# A nanobody against a strand surface of a Hymenobacter DUF3471 protein

A protein surface that mixes greasy side chains with charged ones poses a chemical problem: a binder must shield the former from water without leaving the latter short of partners. The site considered here, on a DUF3471 domain-containing protein from Hymenobacter, is such a mixture, spread over strands and nearby loops. All structures and binding effects are computed rather than measured, and they may be mistaken.

Target sequence: MAAAQQAAPKRPDYSPYLGRYRDAWFGDVTVYQQGTQLWWKAARSPRLVGQLLPYRGNTYVVRWKDRSFNTVDAFTAFALDAQGRAASLKMDTIVPYPTGTSYDFQDLDLQRVE

Starting nanobody: EVQLVESGGGLVQAGGSLRLSCAASGFTFRDYVYTWYRQAPGKEREWVAAIVVFGILYYADSVKGRFTISRDNSKNTVYLQMNSLKPEDTAVYYCNVAVPDSNYTIRRYWGQGTQVTVSS

Numbering runs sequentially along each chain, following no antibody scheme. Target residues are labelled as such; all others are the binder's. Each design modifies the incumbent, the best design so far.

## The three loops and their partners

The first design replaces D with P at position 31 in CDR1 and Y with M at position 58 in CDR2. D31 only grazes the target, while Y58 hydrogen-bonds to target R63 and D73. Swap these in and the binder is predicted to end up much weaker. No reliable pose emerges. Methionine cannot reproduce the hydroxyl's bonds, though proline may also distort CDR1.

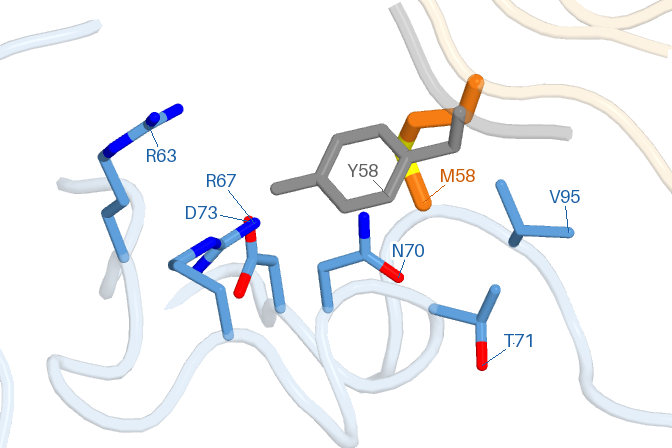
Y to M at position 58 near target R63 and D73, with the old side chain gray, the new one orange and target residues blue. These views use one predicted model apiece and draw its polar contacts as dashes; a bond that most other predictions lack is treated as absent in the text.

In CDR3, P100 rests against target Y55, R56 and T59. Changing P to V at position 100 leaves the modelled hold looser than the incumbent's. The docking becomes uncertain. Valine is also nonpolar, so the loss probably concerns proline's shape or its restraint of the backbone.

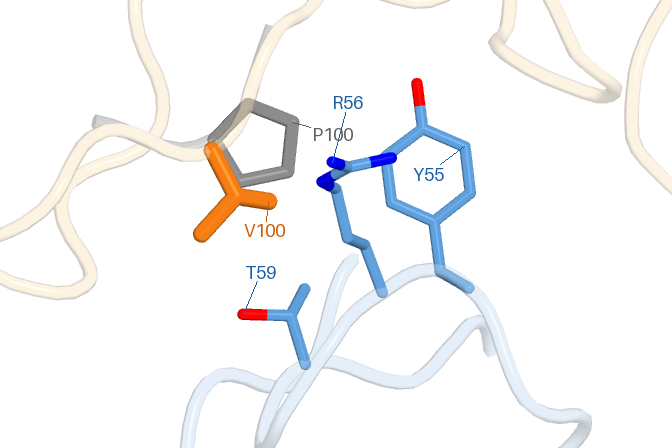
P to V at position 100, beside target Y55, R56 and T59.

Next come D to M at position 31, at the fringe, and Y to H at position 58, the partner of target R63 and D73. Compared with the incumbent, the pair is predicted to preserve affinity. M31 brushes target Y55, and H58 keeps the bond to target D73, suggesting that a polar ring can suffice without bonding to target R63. The starting design remains the incumbent.

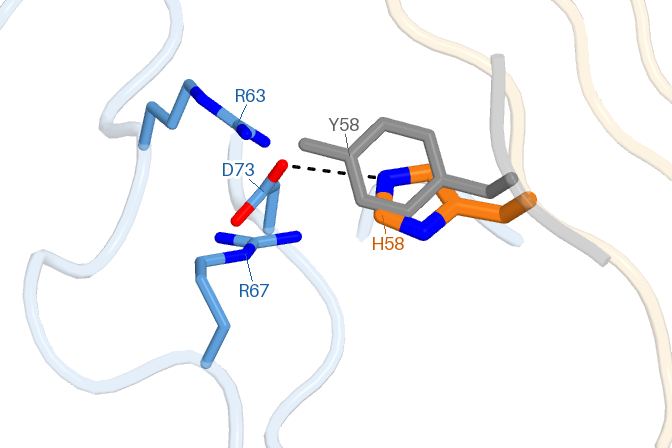
Y to H at position 58, with target R63, R67 and D73.

Another design combines I to L at position 56, V to D at position 99 and I to R at position 106. I56 lies against target R63 and I106 against target F75; V99 has no lasting contact. Given these replacements, the model expects greatly diminished binding. It finds no dependable pose. Charge beside target F75 is a plausible cause, but this design cannot separate the edits.

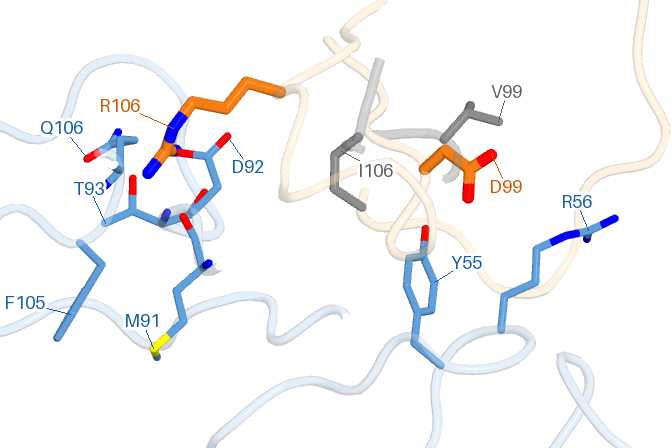
I to R at position 106 and V to D at position 99, laid onto the earlier pose, with target Y55, R56 and D92.

V53 touches target L53 and Y55. Here V to L at position 53 joins P to V at position 100, against target Y55, and I to R at position 106, against target F75. Once these are made, the predicted interaction is severely undermined. The pose is unresolved, and since V100 is already unfavorable alone, little can be concluded about the leucine.

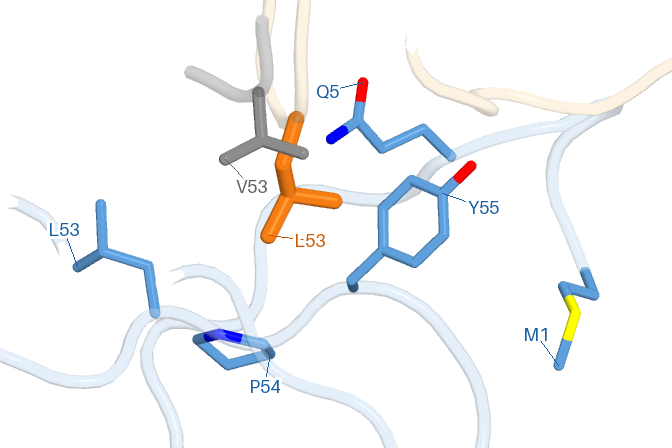
V to L at position 53, near target L53, P54 and Y55.

The following design makes R to I at position 30, D to E at position 31 and N to R at position 96. R30 sits near the like charge of target R56, D31 is peripheral, and N96 has no steady partner. Swap these in and the binder ends up stronger in the prediction, becoming the incumbent. I30 has no regular contact, E31 skims target Y55, and R96 takes over from R108 a hydrogen bond to the backbone of target I94. V53 also gains target V61, and Y58 target V72. Relief of repulsion and the rearranged bonding could both contribute.

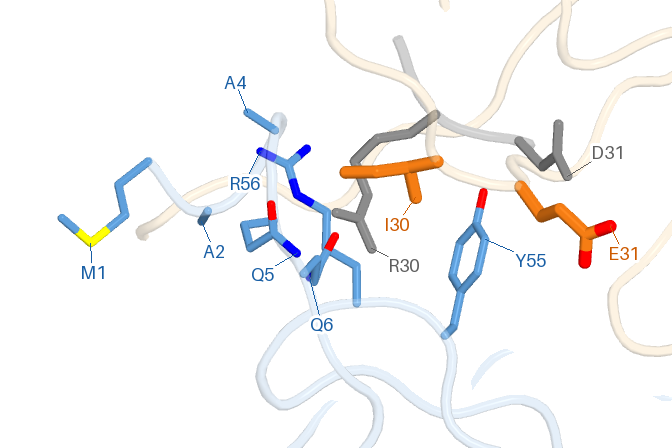
D to E at position 31 and R to I at position 30, with target Y55 and R56.

## Around target Y55 and F75

V33 and A98 both form backbone hydrogen bonds to target Y55 and contact target F75, while I56 meets target R63. Changing V to I at position 33, I to D at position 56 and A to V at position 98 leaves the computed hold far looser. No convincing complex forms. Extra bulk may push the bonded backbones apart, although the aspartate could share the blame.

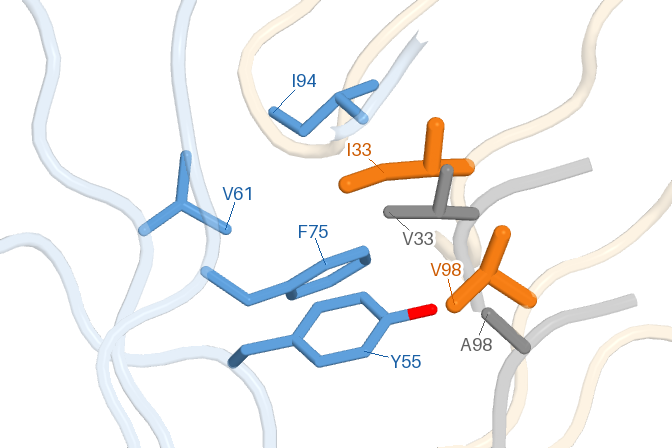
V to I at position 33 and A to V at position 98, with target Y55, V61 and F75.

F54 covers target L53 and P54, and I106 leans on target F75. Compared with the incumbent, F to L at position 54 with I to T at position 106 is predicted to reduce affinity sharply. L54 scarcely reaches target L53, T106 only brushes target T59, and the recently gained contacts of V53 and Y58 vanish. Both smaller side chains appear to leave nonpolar surface uncovered.

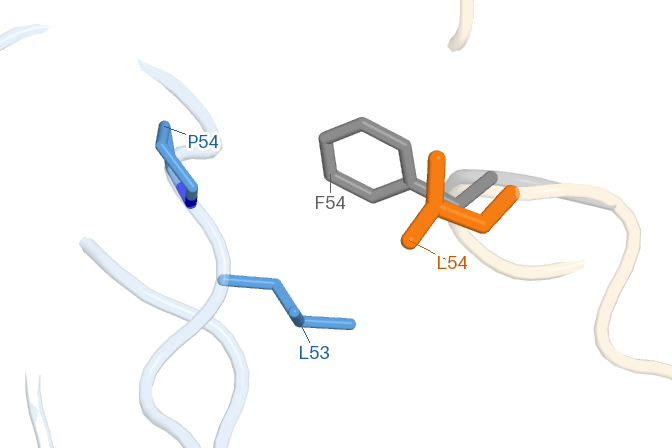
F to L at position 54, beside target L53 and P54.

The next replacements are E to V at position 31, V to Y at position 52 and A to L at position 98. E31 grazes target Y55, V52 nestles against target V61 and I94, and A98 adjoins target Y55 and F75. Given these, the model expects much diminished binding. The binder has no settled placement, perhaps because closely packed positions 52 and 98 cannot accept larger groups.

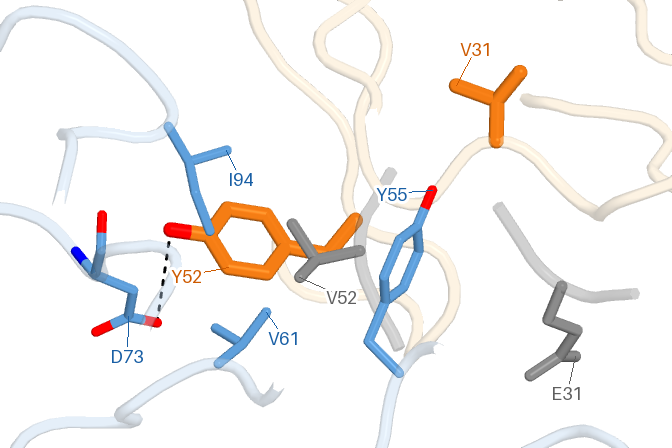
V to Y at position 52 and E to V at position 31, with target Y55, V61 and I94.

## CDR3 and the neighboring contacts

In the incumbent, P100 touches target Y55 and T59, and Y104 lies along target N58, F78 and A79. Once P to G at position 100 and Y to F at position 104 are made, the modelled interaction is badly undermined. No trustworthy pose remains. Glycine removes both proline's packing surface and its stiffness, a likely though unisolated cause.

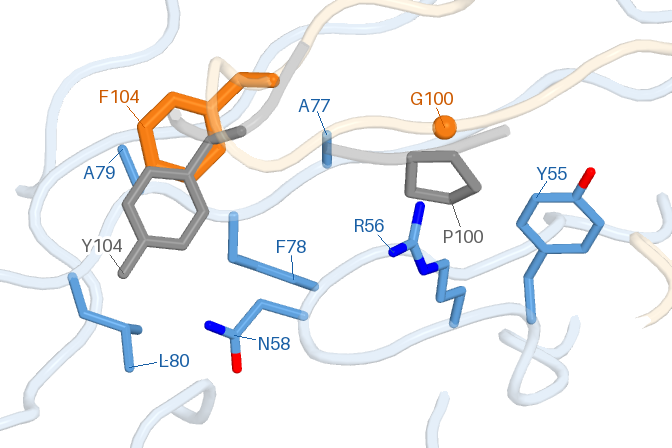
Y to F at position 104 and P to G at position 100, with target Y55, N58, F78 and A79.

Y32 packs against target Y55 and R56 and hydrogen-bonds to the latter; F54 and P100 contact target P54 and Y55, respectively. Swap in Y to L at position 32, F to D at position 54 and P to V at position 100, and the predicted binder ends up far weaker. Its placement is unclear. Removing aromatic rings probably compounds the cost of V100.

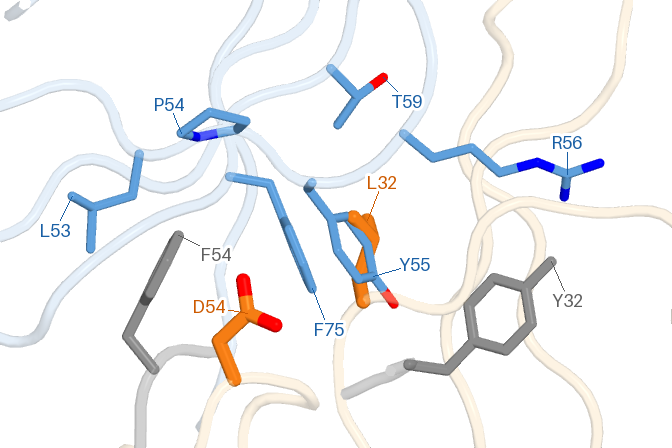
Y to L at position 32 and F to D at position 54, laid onto the earlier pose, with target L53, P54, Y55 and R56.

Changing P to A at position 100, beside target Y55 and T59, and Y to P at position 104, beside target F78 and A79, leaves the expected hold looser. A100 keeps proline's partners and also meets target R56, while P104 shifts to target A77. The contacts do not readily explain the loss; moving the proline may alter the loop's preferred shape.

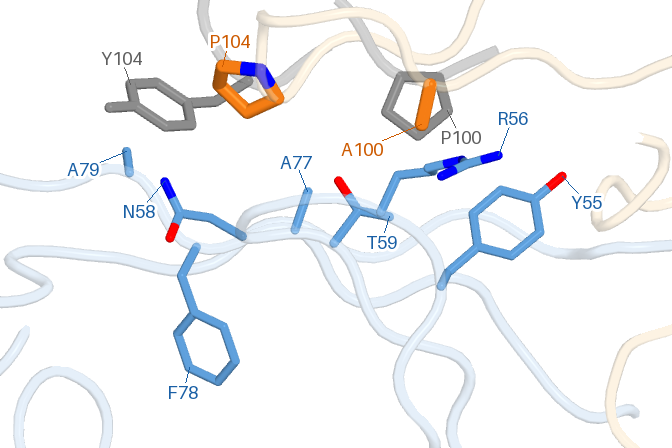
Y to P at position 104 and P to A at position 100, with target Y55, T59 and A77.

A further design makes A to S at position 98, V to A at position 99 and Y to F at position 104. A98 meets target Y55 and F75, V99 lacks a steady partner, and Y104 lies by target F78. Compared with the incumbent, this set is predicted to reduce affinity greatly. With no credible pose, the cause is open, though serine's hydroxyl may suit target F75 poorly.

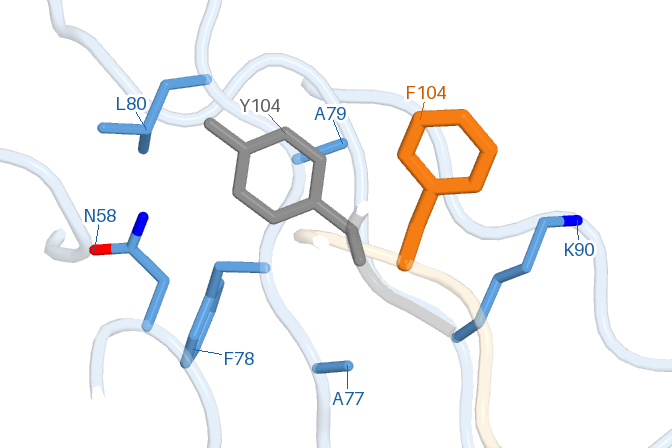
Y to F at position 104, near target N58, F78 and A79.

I to R at position 106, the neighbor of target F75, is now made alone. Given this replacement, the model expects steeply diminished binding. The docking is again indeterminate. This edit could by itself account for the earlier losses in designs containing it, presumably because a long, charged chain fits the aromatic patch poorly, even with target D92 nearby.

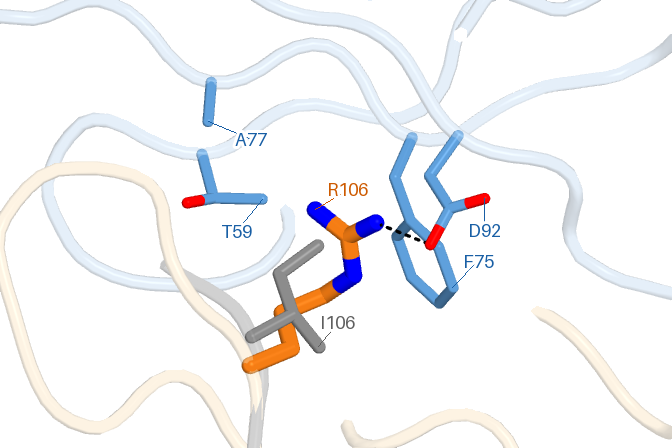
I to R at position 106, with target F75, A77 and D92.

## The margins of the site

F29 has no persistent target contact, and I56 rests on target R63. Once F to D at position 29 and I to L at position 56 are made, the predicted interaction is strengthened, and both are carried forward. D29 stays clear of the target, L56 keeps target R63, and Y58 trades target V72 for target I94. Subtle repacking may help, but neither edit can be credited alone.

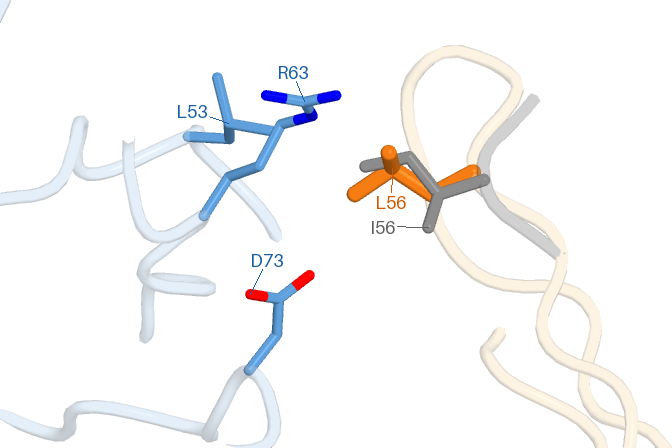
I to L at position 56, with target L53, R63 and D73.

Y104 now touches target F78 and A79. Swap in Y to G at position 104 and the binder is predicted to end up stronger, making this the incumbent. G104 only skims target T59, A77 and K90, so added contact cannot explain the gain. Glycine may let CDR3 adopt a turn that tyrosine, phenylalanine and proline make less easily.

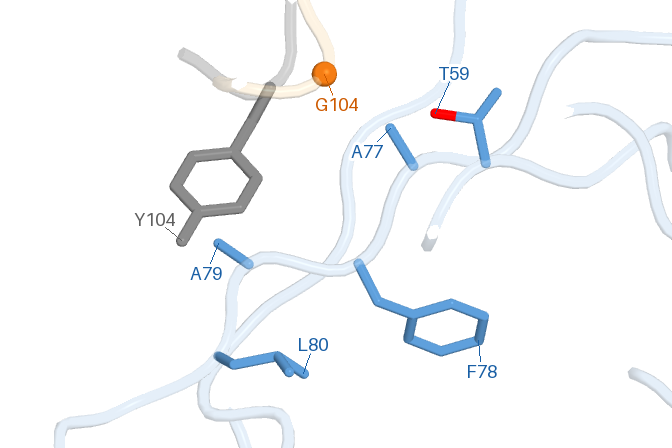
Y to G at position 104, with target T59, A77, F78 and A79.

F54 contacts target L53 and P54, A98 target Y55 and F75, and P100 target Y55, R56 and T59. Changing F to I at position 54, A to F at position 98 and P to Y at position 100 leaves the modelled hold far looser. No pose is well supported, and crowding by the new aromatic rings is a reasonable suspicion.

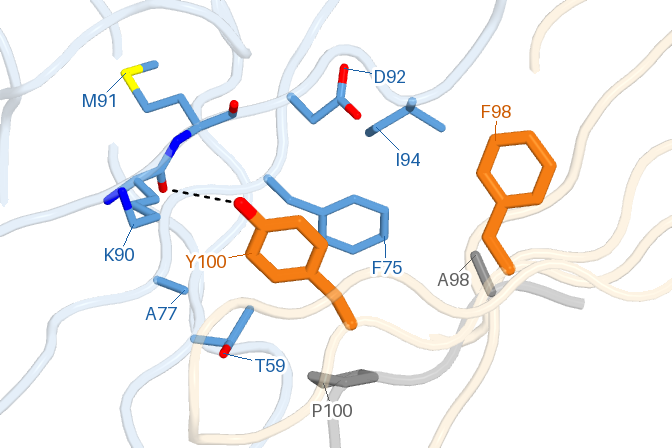
P to Y at position 100 and A to F at position 98, with target T59, F75 and D92.

## The assembled interface

The best design overall carries D29, I30, E31, L56, R96 and G104. It is predicted to bind far better than the start, with a confidently modelled interface in which I30 now packs against target R56.

Final nanobody: EVQLVESGGGLVQAGGSLRLSCAASGFTDIEYVYTWYRQAPGKEREWVAAIVVFGLLYYADSVKGRFTISRDNSKNTVYLQMNSLKPEDTAVYYCRVAVPDSNGTIRRYWGQGTQVTVSS

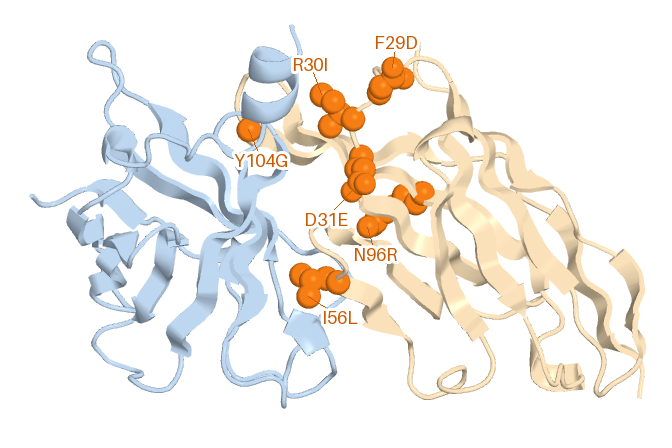
The whole final complex, with the target pale blue, the binder pale orange and the side chains that differ from the start as orange spheres.

The predictions favor a close-fitting nonpolar center on target Y55 and F75: compact V33 and A98 with their backbone hydrogen bonds, proline at 100 and isoleucine at 106. Around it, the favored design keeps aromatic Y32 and F54, and valines at 52 and 53. Its polar anchors are a hydrogen-bonding ring at 58 for target D73, R96 for the backbone of target I94, and R108 in a salt bridge with target D92. Glycine is preferred at 104, and position 31 tolerates several side chains.

The clearest things to avoid, by these predictions, are arginine at 106 and replacing P100. Extra bulk at 33, 52 or 98, loss of the ring at 54, and positive charge near target R56 also look unfavorable, although that evidence comes only from combined replacements.